Researcher: The target is a putative RNase H-like HicB family nuclease from Sphaerotilaceae, possibly one domain of it: MSFFIYPVVVDLPTDRTGWAVVVPDLPGCFAGGNSLAEAMAAARGAVIRWVVTARAEGLAVPPPSSIEALQAMPDYRGWVVRTIQVELPD

The starting binder is a nanobody: QVQLVESGGGLVQPGGSLRLSCAASGFTFDRAYLNWYRQVPGQGLEWVTSILRGGSIRYADSVKGRFTVSRDNPKSTVSLQMNSLKPEDTGVYYCMAVDFGGSFQEHWGQGTQVTVSS

Where does it sit?

Modeller: It covers target strands bearing Asp11, Ala20, Val22 and Phe30 to Gly32, with loops nearby at Arg16 to Gly18 and Asp75 to Trp79. Numbering is sequential along each chain, without an antibody scheme. Every structure and every shift in binding here is a prediction, not a measurement.

Researcher: The first trial is Arg53Asp in CDR2. The arginine forms a salt bridge with target Asp11 and hydrogen bonds with Thr17 and the Leu12 backbone. How does it compare with the baseline, meaning the best design so far?

Modeller: It probably underperforms by a wide margin. No reliable pose emerges, plausibly because an attraction to target Asp11 becomes a repulsion.

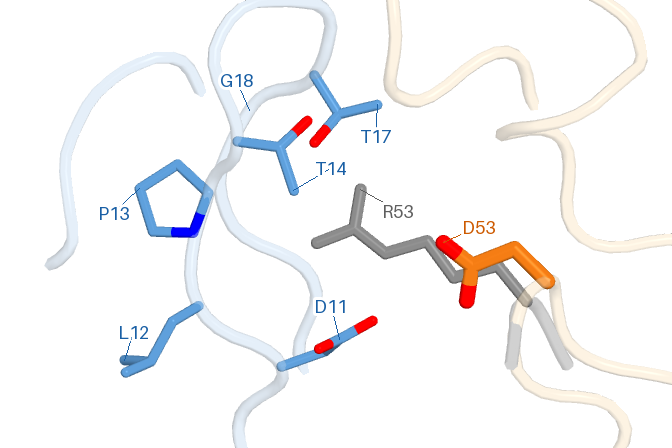
Arg53Asp, with the old side chain gray, the new one orange, and target residues including Asp11, Leu12 and Thr17 blue. Dashes in these pictures mark polar contacts in a single prediction; the text counts only contacts that most of the models share.

Researcher: Binder Tyr33, in CDR1, rests against target Ala20, Val22 and Phe30. Does Tyr33Asp improve binding, or is it a liability?

Modeller: It's a severe predicted liability. The binder's placement becomes uncertain. A short, charged side chain is presumably a poor substitute for a ring covering a nonpolar patch.

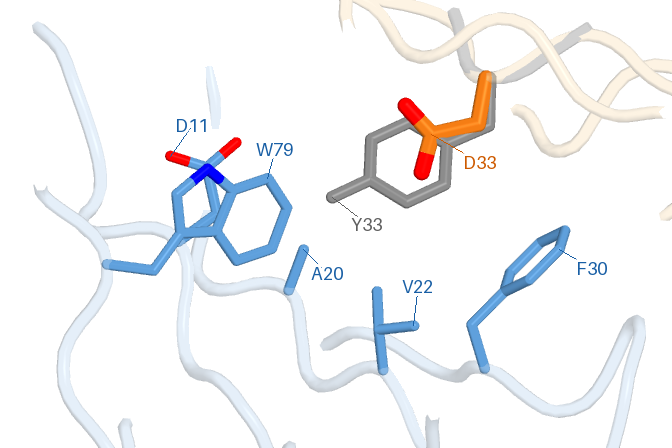
Tyr33Asp laid onto the earlier pose, near target Ala20, Val22 and Phe30.

Researcher: Tyr33Phe changes the same binder residue over that patch. What is the consequence for engagement?

Modeller: Probably weaker engagement, with no dependable pose. Only the hydroxyl is removed, which suggests it matters, though the starting contacts don't show why.

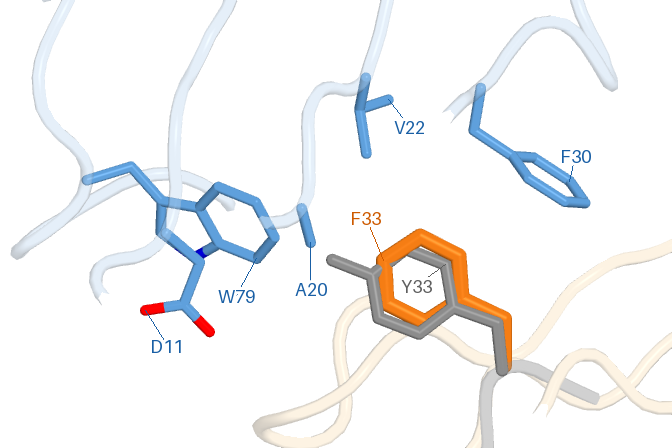
Tyr33Phe beside target Asp11, Ala20, Val22 and Phe30.

Researcher: Arg58 in CDR2 lies against target Asp75 and Tyr76, hydrogen bonding to the latter. Does Arg58Ser make the binder less sticky?

Modeller: No, it is predicted to be about equally sticky, so the baseline stands. Serine makes no lasting contact with the target, implying that the arginine's contacts add little overall.

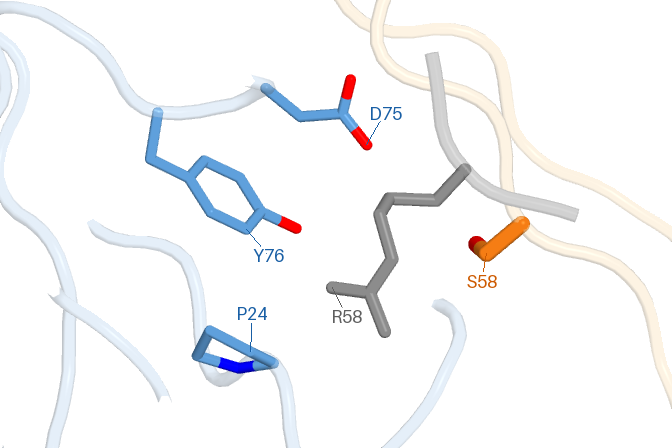
Arg58Ser with target Pro24, Asp75 and Tyr76.

Researcher: Ser56, also in CDR2, touches target Asp75 and hydrogen bonds to its backbone. Is Ser56Arg a gain, a loss or a wash?

Modeller: A predicted wash, and it isn't kept. Arginine bonds to the backbones of target Asp75 and Arg77 and leans on Asp75 and Trp79. The cost of ordering a long, flexible side chain may cancel the added contacts.

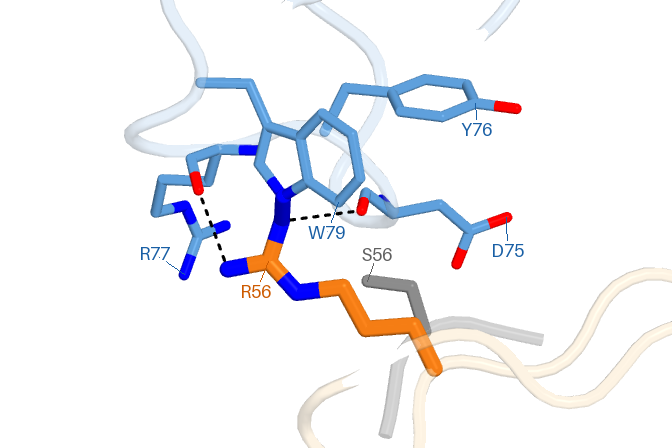
Ser56Arg with target Asp75, Arg77 and Trp79.

Researcher: Back to binder Tyr33, over target Ala20, Val22 and Phe30. Characterise the outcome of Tyr33Arg.

Modeller: Greatly impaired binding is expected, and the complex has no convincing arrangement. Both charges fare badly here, consistent with the cost of stripping water from a charged group against a nonpolar surface.

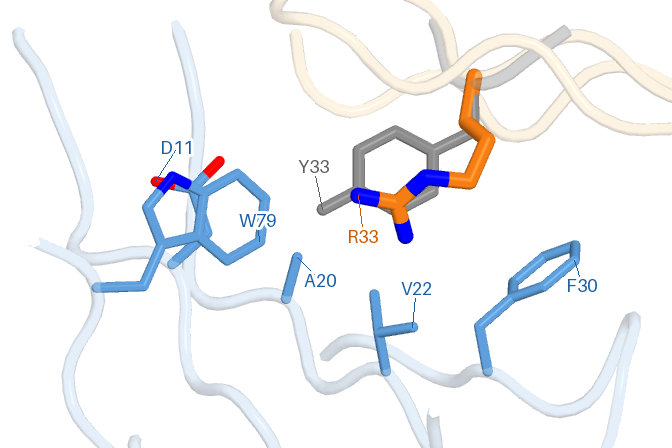
Tyr33Arg near target Ala20, Val22 and Phe30.

Researcher: Phe100 in CDR3 contacts target Ala20, Phe30, Ala31 and Gly32, and shares a backbone hydrogen bond with Gly18. Evaluate Phe100Asp against the baseline.

Modeller: It probably falls far short, and no trustworthy pose is found. Aspartate could in principle make the same backbone bond, so the likely causes are the missing ring and the charge put in its place.

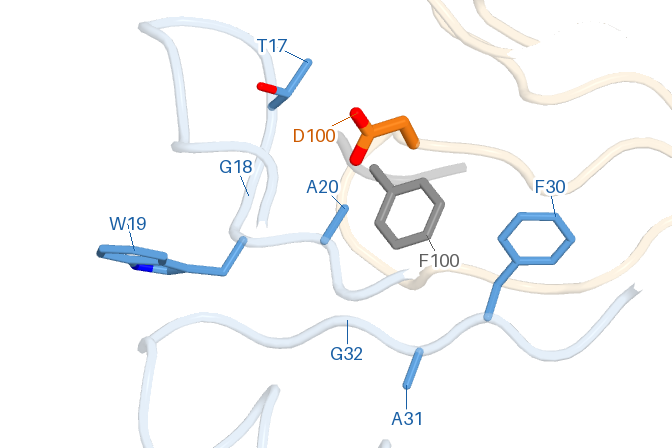
Phe100Asp among target Gly18, Ala20 and Phe30 to Gly32.

Researcher: Ser56Ile replaces the binder serine that bonds to the backbone of target Asp75. Improvement or liability?

Modeller: It improves predicted binding and becomes the baseline. Isoleucine gives up the hydrogen bond and nestles against target Asp75, Tyr76 and Trp79, while binder Leu52 loses touch with Trp79. A compact hydrophobic group seems to suit these aromatic rings better than serine or arginine does.

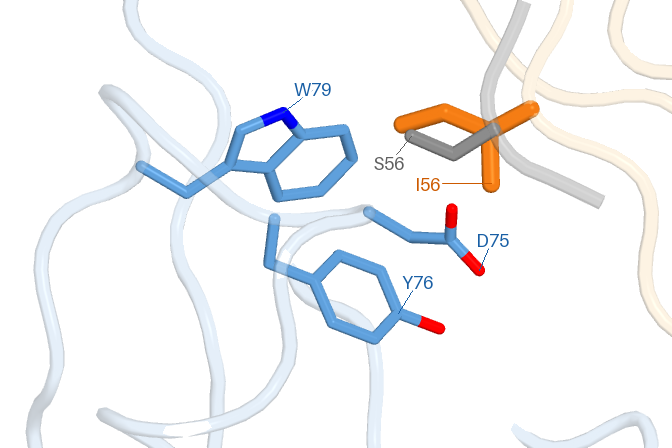
Ser56Ile with target Asp75, Tyr76 and Trp79.

Researcher: Arg31 in CDR1 touches target Arg16 and Thr17 and bonds to the Arg16 backbone, with the two positive charges close together. Predict the consequence of Arg31Asp.

Modeller: Probably no real change in engagement, so arginine stays. Aspartate retains only the contact with target Thr17, and binder Asp30 loses its salt bridge to target Arg16. Relief from repulsion may be offset by those losses.

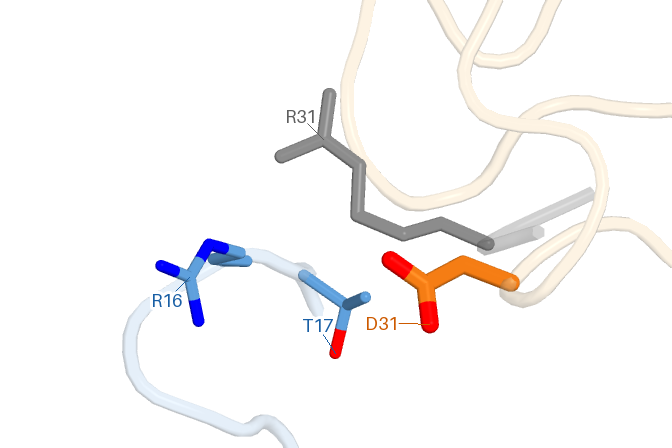
Arg31Asp beside target Arg16 and Thr17.

Researcher: In this baseline, binder Arg53 sits against target Asp11 in a salt bridge. Is the Arg53Glu variant less sticky?

Modeller: Yes, far less sticky by prediction, with no well-defined pose. Glutamate is longer than aspartate yet also fares very badly, which points to the negative charge facing target Asp11.

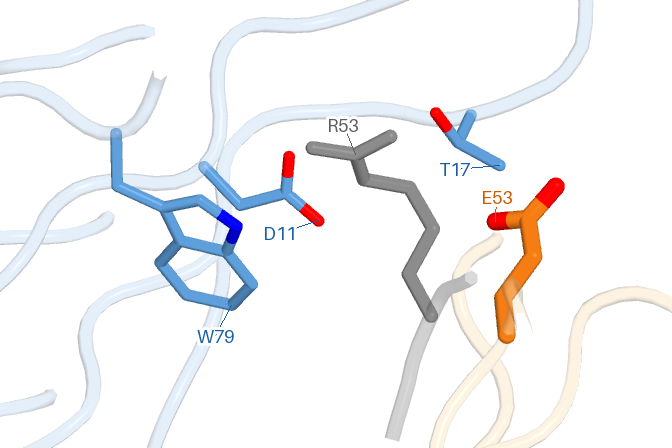
Arg53Glu laid onto the earlier pose, near target Asp11, Thr17 and Trp79.

Researcher: Gly101 in CDR3 only grazes target Arg16, Thr17 and Gly18. A quick check on Gly101Leu: gain, loss or wash?

Modeller: A computed loss. Leucine reaches target Arg16, but binder Phe100 parts from target Ala31, and binder Phe104 from target Asn34. Glycine may allow a loop shape that seats both rings.

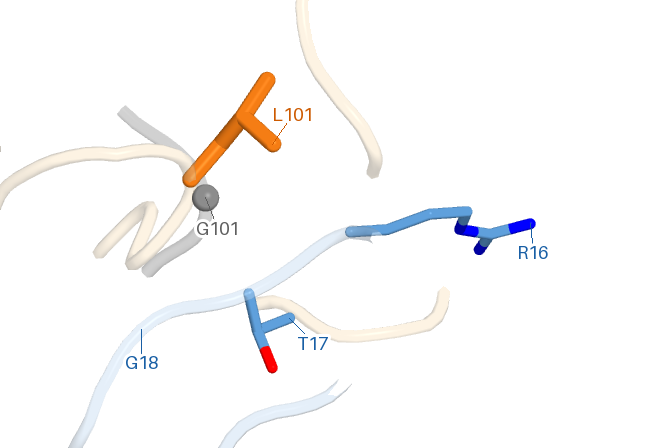
Gly101Leu with target Arg16, Thr17 and Gly18.

Researcher: Phe104, in that same binder loop, lies over target Gly18, Gly32, Gly33 and Asn34. How would you characterise Phe104Leu?

Modeller: Modelled binding is impaired. Leucine shifts to target Phe30, Ala31 and Gly32. Glycines leave the backbone exposed, and a flat ring probably covers that surface better than a branched chain.

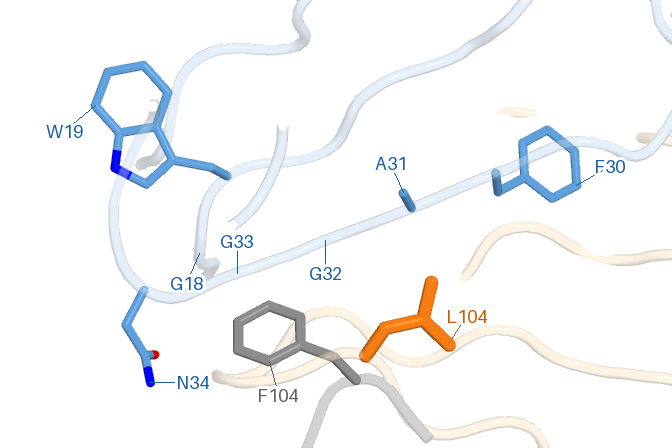
Phe104Leu with target Gly18 and Phe30 to Asn34.

Researcher: Phe104Trp replaces the same binder ring on that glycine-rich surface. How does it measure up to the baseline?

Modeller: It probably underperforms. Tryptophan also moves to target Phe30, Ala31 and Gly32, and binder Phe100 loses its contact with Ala31. The larger ring may crowd its neighbour, so being aromatic seems insufficient.

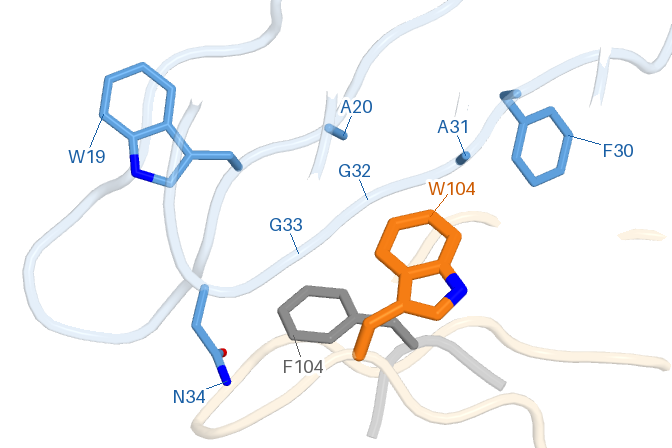
Phe104Trp with target Ala20 and Phe30 to Asn34.

Researcher: Thr28 in CDR1 just brushes target Arg16. Does Thr28Ile help or hurt?

Modeller: It is predicted to help, and joins Ser56Ile in the baseline. Isoleucine settles against target Arg16 and Thr17. Both have nonpolar carbons despite their polar ends, and covering those may explain the gain.

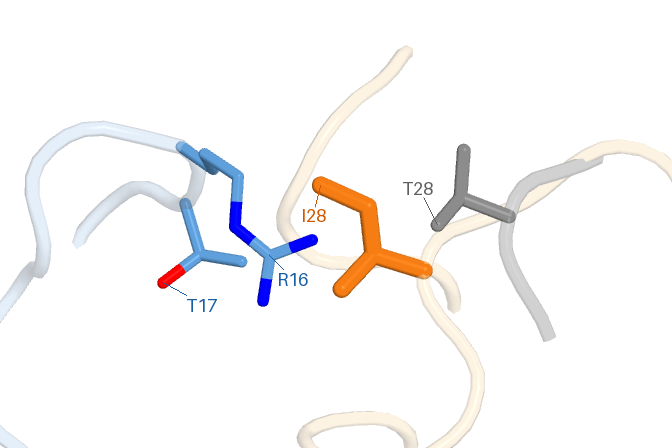
Thr28Ile beside target Arg16 and Thr17.

Researcher: What does Arg53Lys do to engagement, given the binder arginine's salt bridge with target Asp11?

Modeller: It probably weakens it. Lysine keeps both the bridge and the packing against Asp11, so the contacts don't explain the drop. Arginine's broad, flat charged group may offer better geometry.

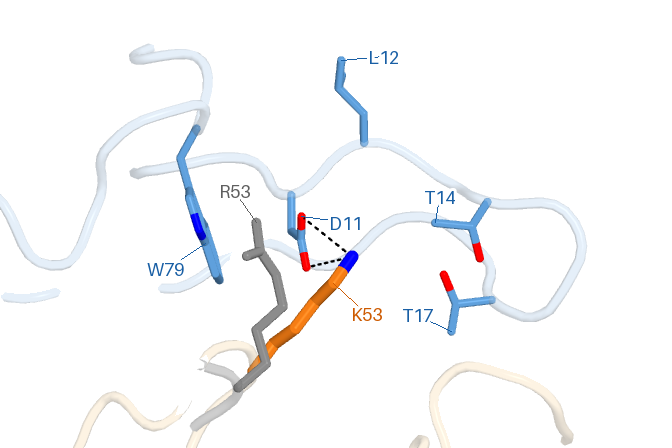
Arg53Lys near target Asp11, Thr17 and Trp79.

Researcher: Binder Phe104 still covers target Gly18 and Gly32 to Asn34. Does Phe104Tyr leave the binder less sticky?

Modeller: No, it is predicted to be stickier, and the change is carried forward. Tyrosine moves to target Phe30, Ala31 and Gly32, as leucine and tryptophan do, but also hydrogen bonds to the Phe30 backbone, which plausibly makes the difference. Elsewhere, binder Tyr33 gains contact with target Asp11, and binder Phe100 trades target Gly32 for Thr17.

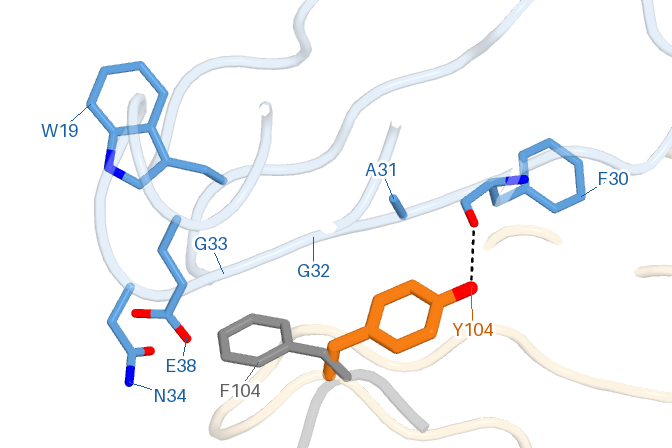
Phe104Tyr with target Trp19 and Phe30 to Asn34.

Researcher: Asp30 in CDR1 forms a salt bridge with target Arg16. Asp30Asn: gain, loss or wash?

Modeller: A large predicted loss. Asparagine, similar in size but neutral, holds no stable contact, suggesting that the charge matters. Yet the bridge also disappears with Arg31Asp at no net cost. That variant keeps negative charge nearby and removes a repulsion, which may compensate.

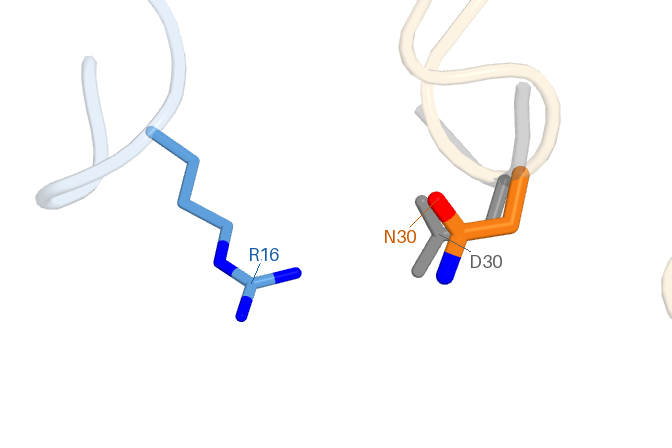
Asp30Asn beside target Arg16.

Researcher: Binder Tyr104 lies along target Phe30 to Gly32 and bonds to the Phe30 backbone. Characterise Tyr104Lys.

Modeller: Predicted binding is severely impaired, and the binder can't be placed with confidence. Lysine can donate hydrogen bonds, but it presumably lacks the rigid ring needed to cover the strand and aim the donor.

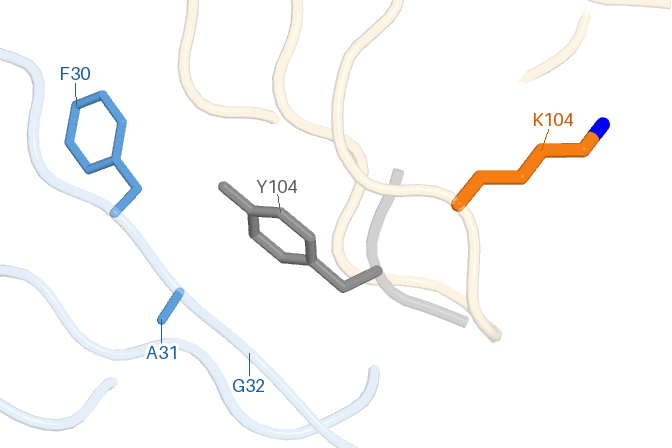
Tyr104Lys laid onto the earlier pose, with target Phe30, Ala31 and Gly32.

Researcher: Binder Arg31 now forms a salt bridge with target Asp11 and touches Thr17. Evaluate Arg31Tyr against the baseline.

Modeller: It probably does far worse. Tyrosine still touches target Thr17, but the bridge is gone. Binder Tyr33 also loses target Asp11, and binder Tyr104 loses its hydrogen bond as CDR3 contacts rearrange. Arg31 has no such bridge in the baseline used for Arg31Asp, which may be why replacing it there is tolerated.

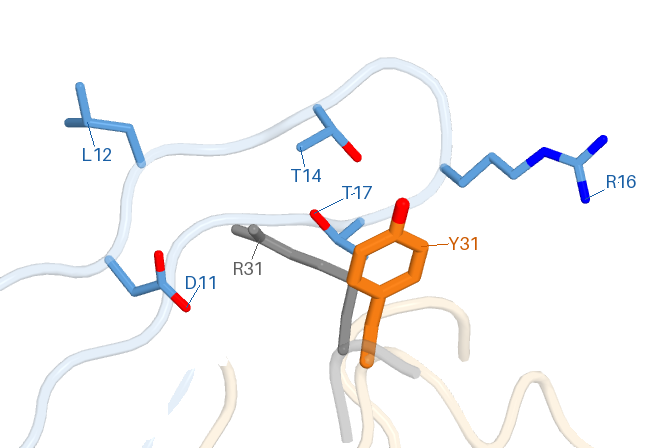
Arg31Tyr near target Asp11, Arg16 and Thr17.

Researcher: Which design comes out best overall?

Modeller: The one carrying Thr28Ile, Ser56Ile and Phe104Tyr. It has a confidently modelled interface and is predicted to bind far better than the start: QVQLVESGGGLVQPGGSLRLSCAASGFIFDRAYLNWYRQVPGQGLEWVTSILRGGIIRYADSVKGRFTVSRDNPKSTVSLQMNSLKPEDTGVYYCMAVDFGGSYQEHWGQGTQVTVSS

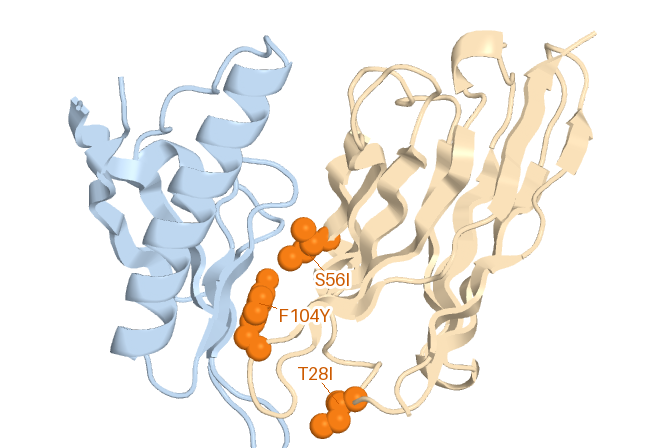
The final complex, with the target pale blue, the binder pale orange, and binder Ile28, Ile56 and Tyr104 as orange spheres.

Researcher: So what does this target want from a binder?

Modeller: The predictions favor aromatic rings over its strands, at binder positions 33, 100 and 104. Tyrosine is preferred at 33 and 104, where the final model shows hydrogen bonds to target Asp11 and the Phe30 backbone, respectively. Around that core they favor complementary charges: binder Arg53 and Arg31 facing target Asp11, and binder Asp30 facing target Arg16. Isoleucine suits the flanking loops, with binder position 56 against target Tyr76 and Trp79, and position 28 against target Arg16. Binder Arg58 appears less important.

They argue against charged replacements for the core rings, acids or even lysine at binder position 53, asparagine at 30 and tyrosine at 31. In CDR3, they favor keeping glycine over leucine at 101, and avoiding leucine and tryptophan at 104.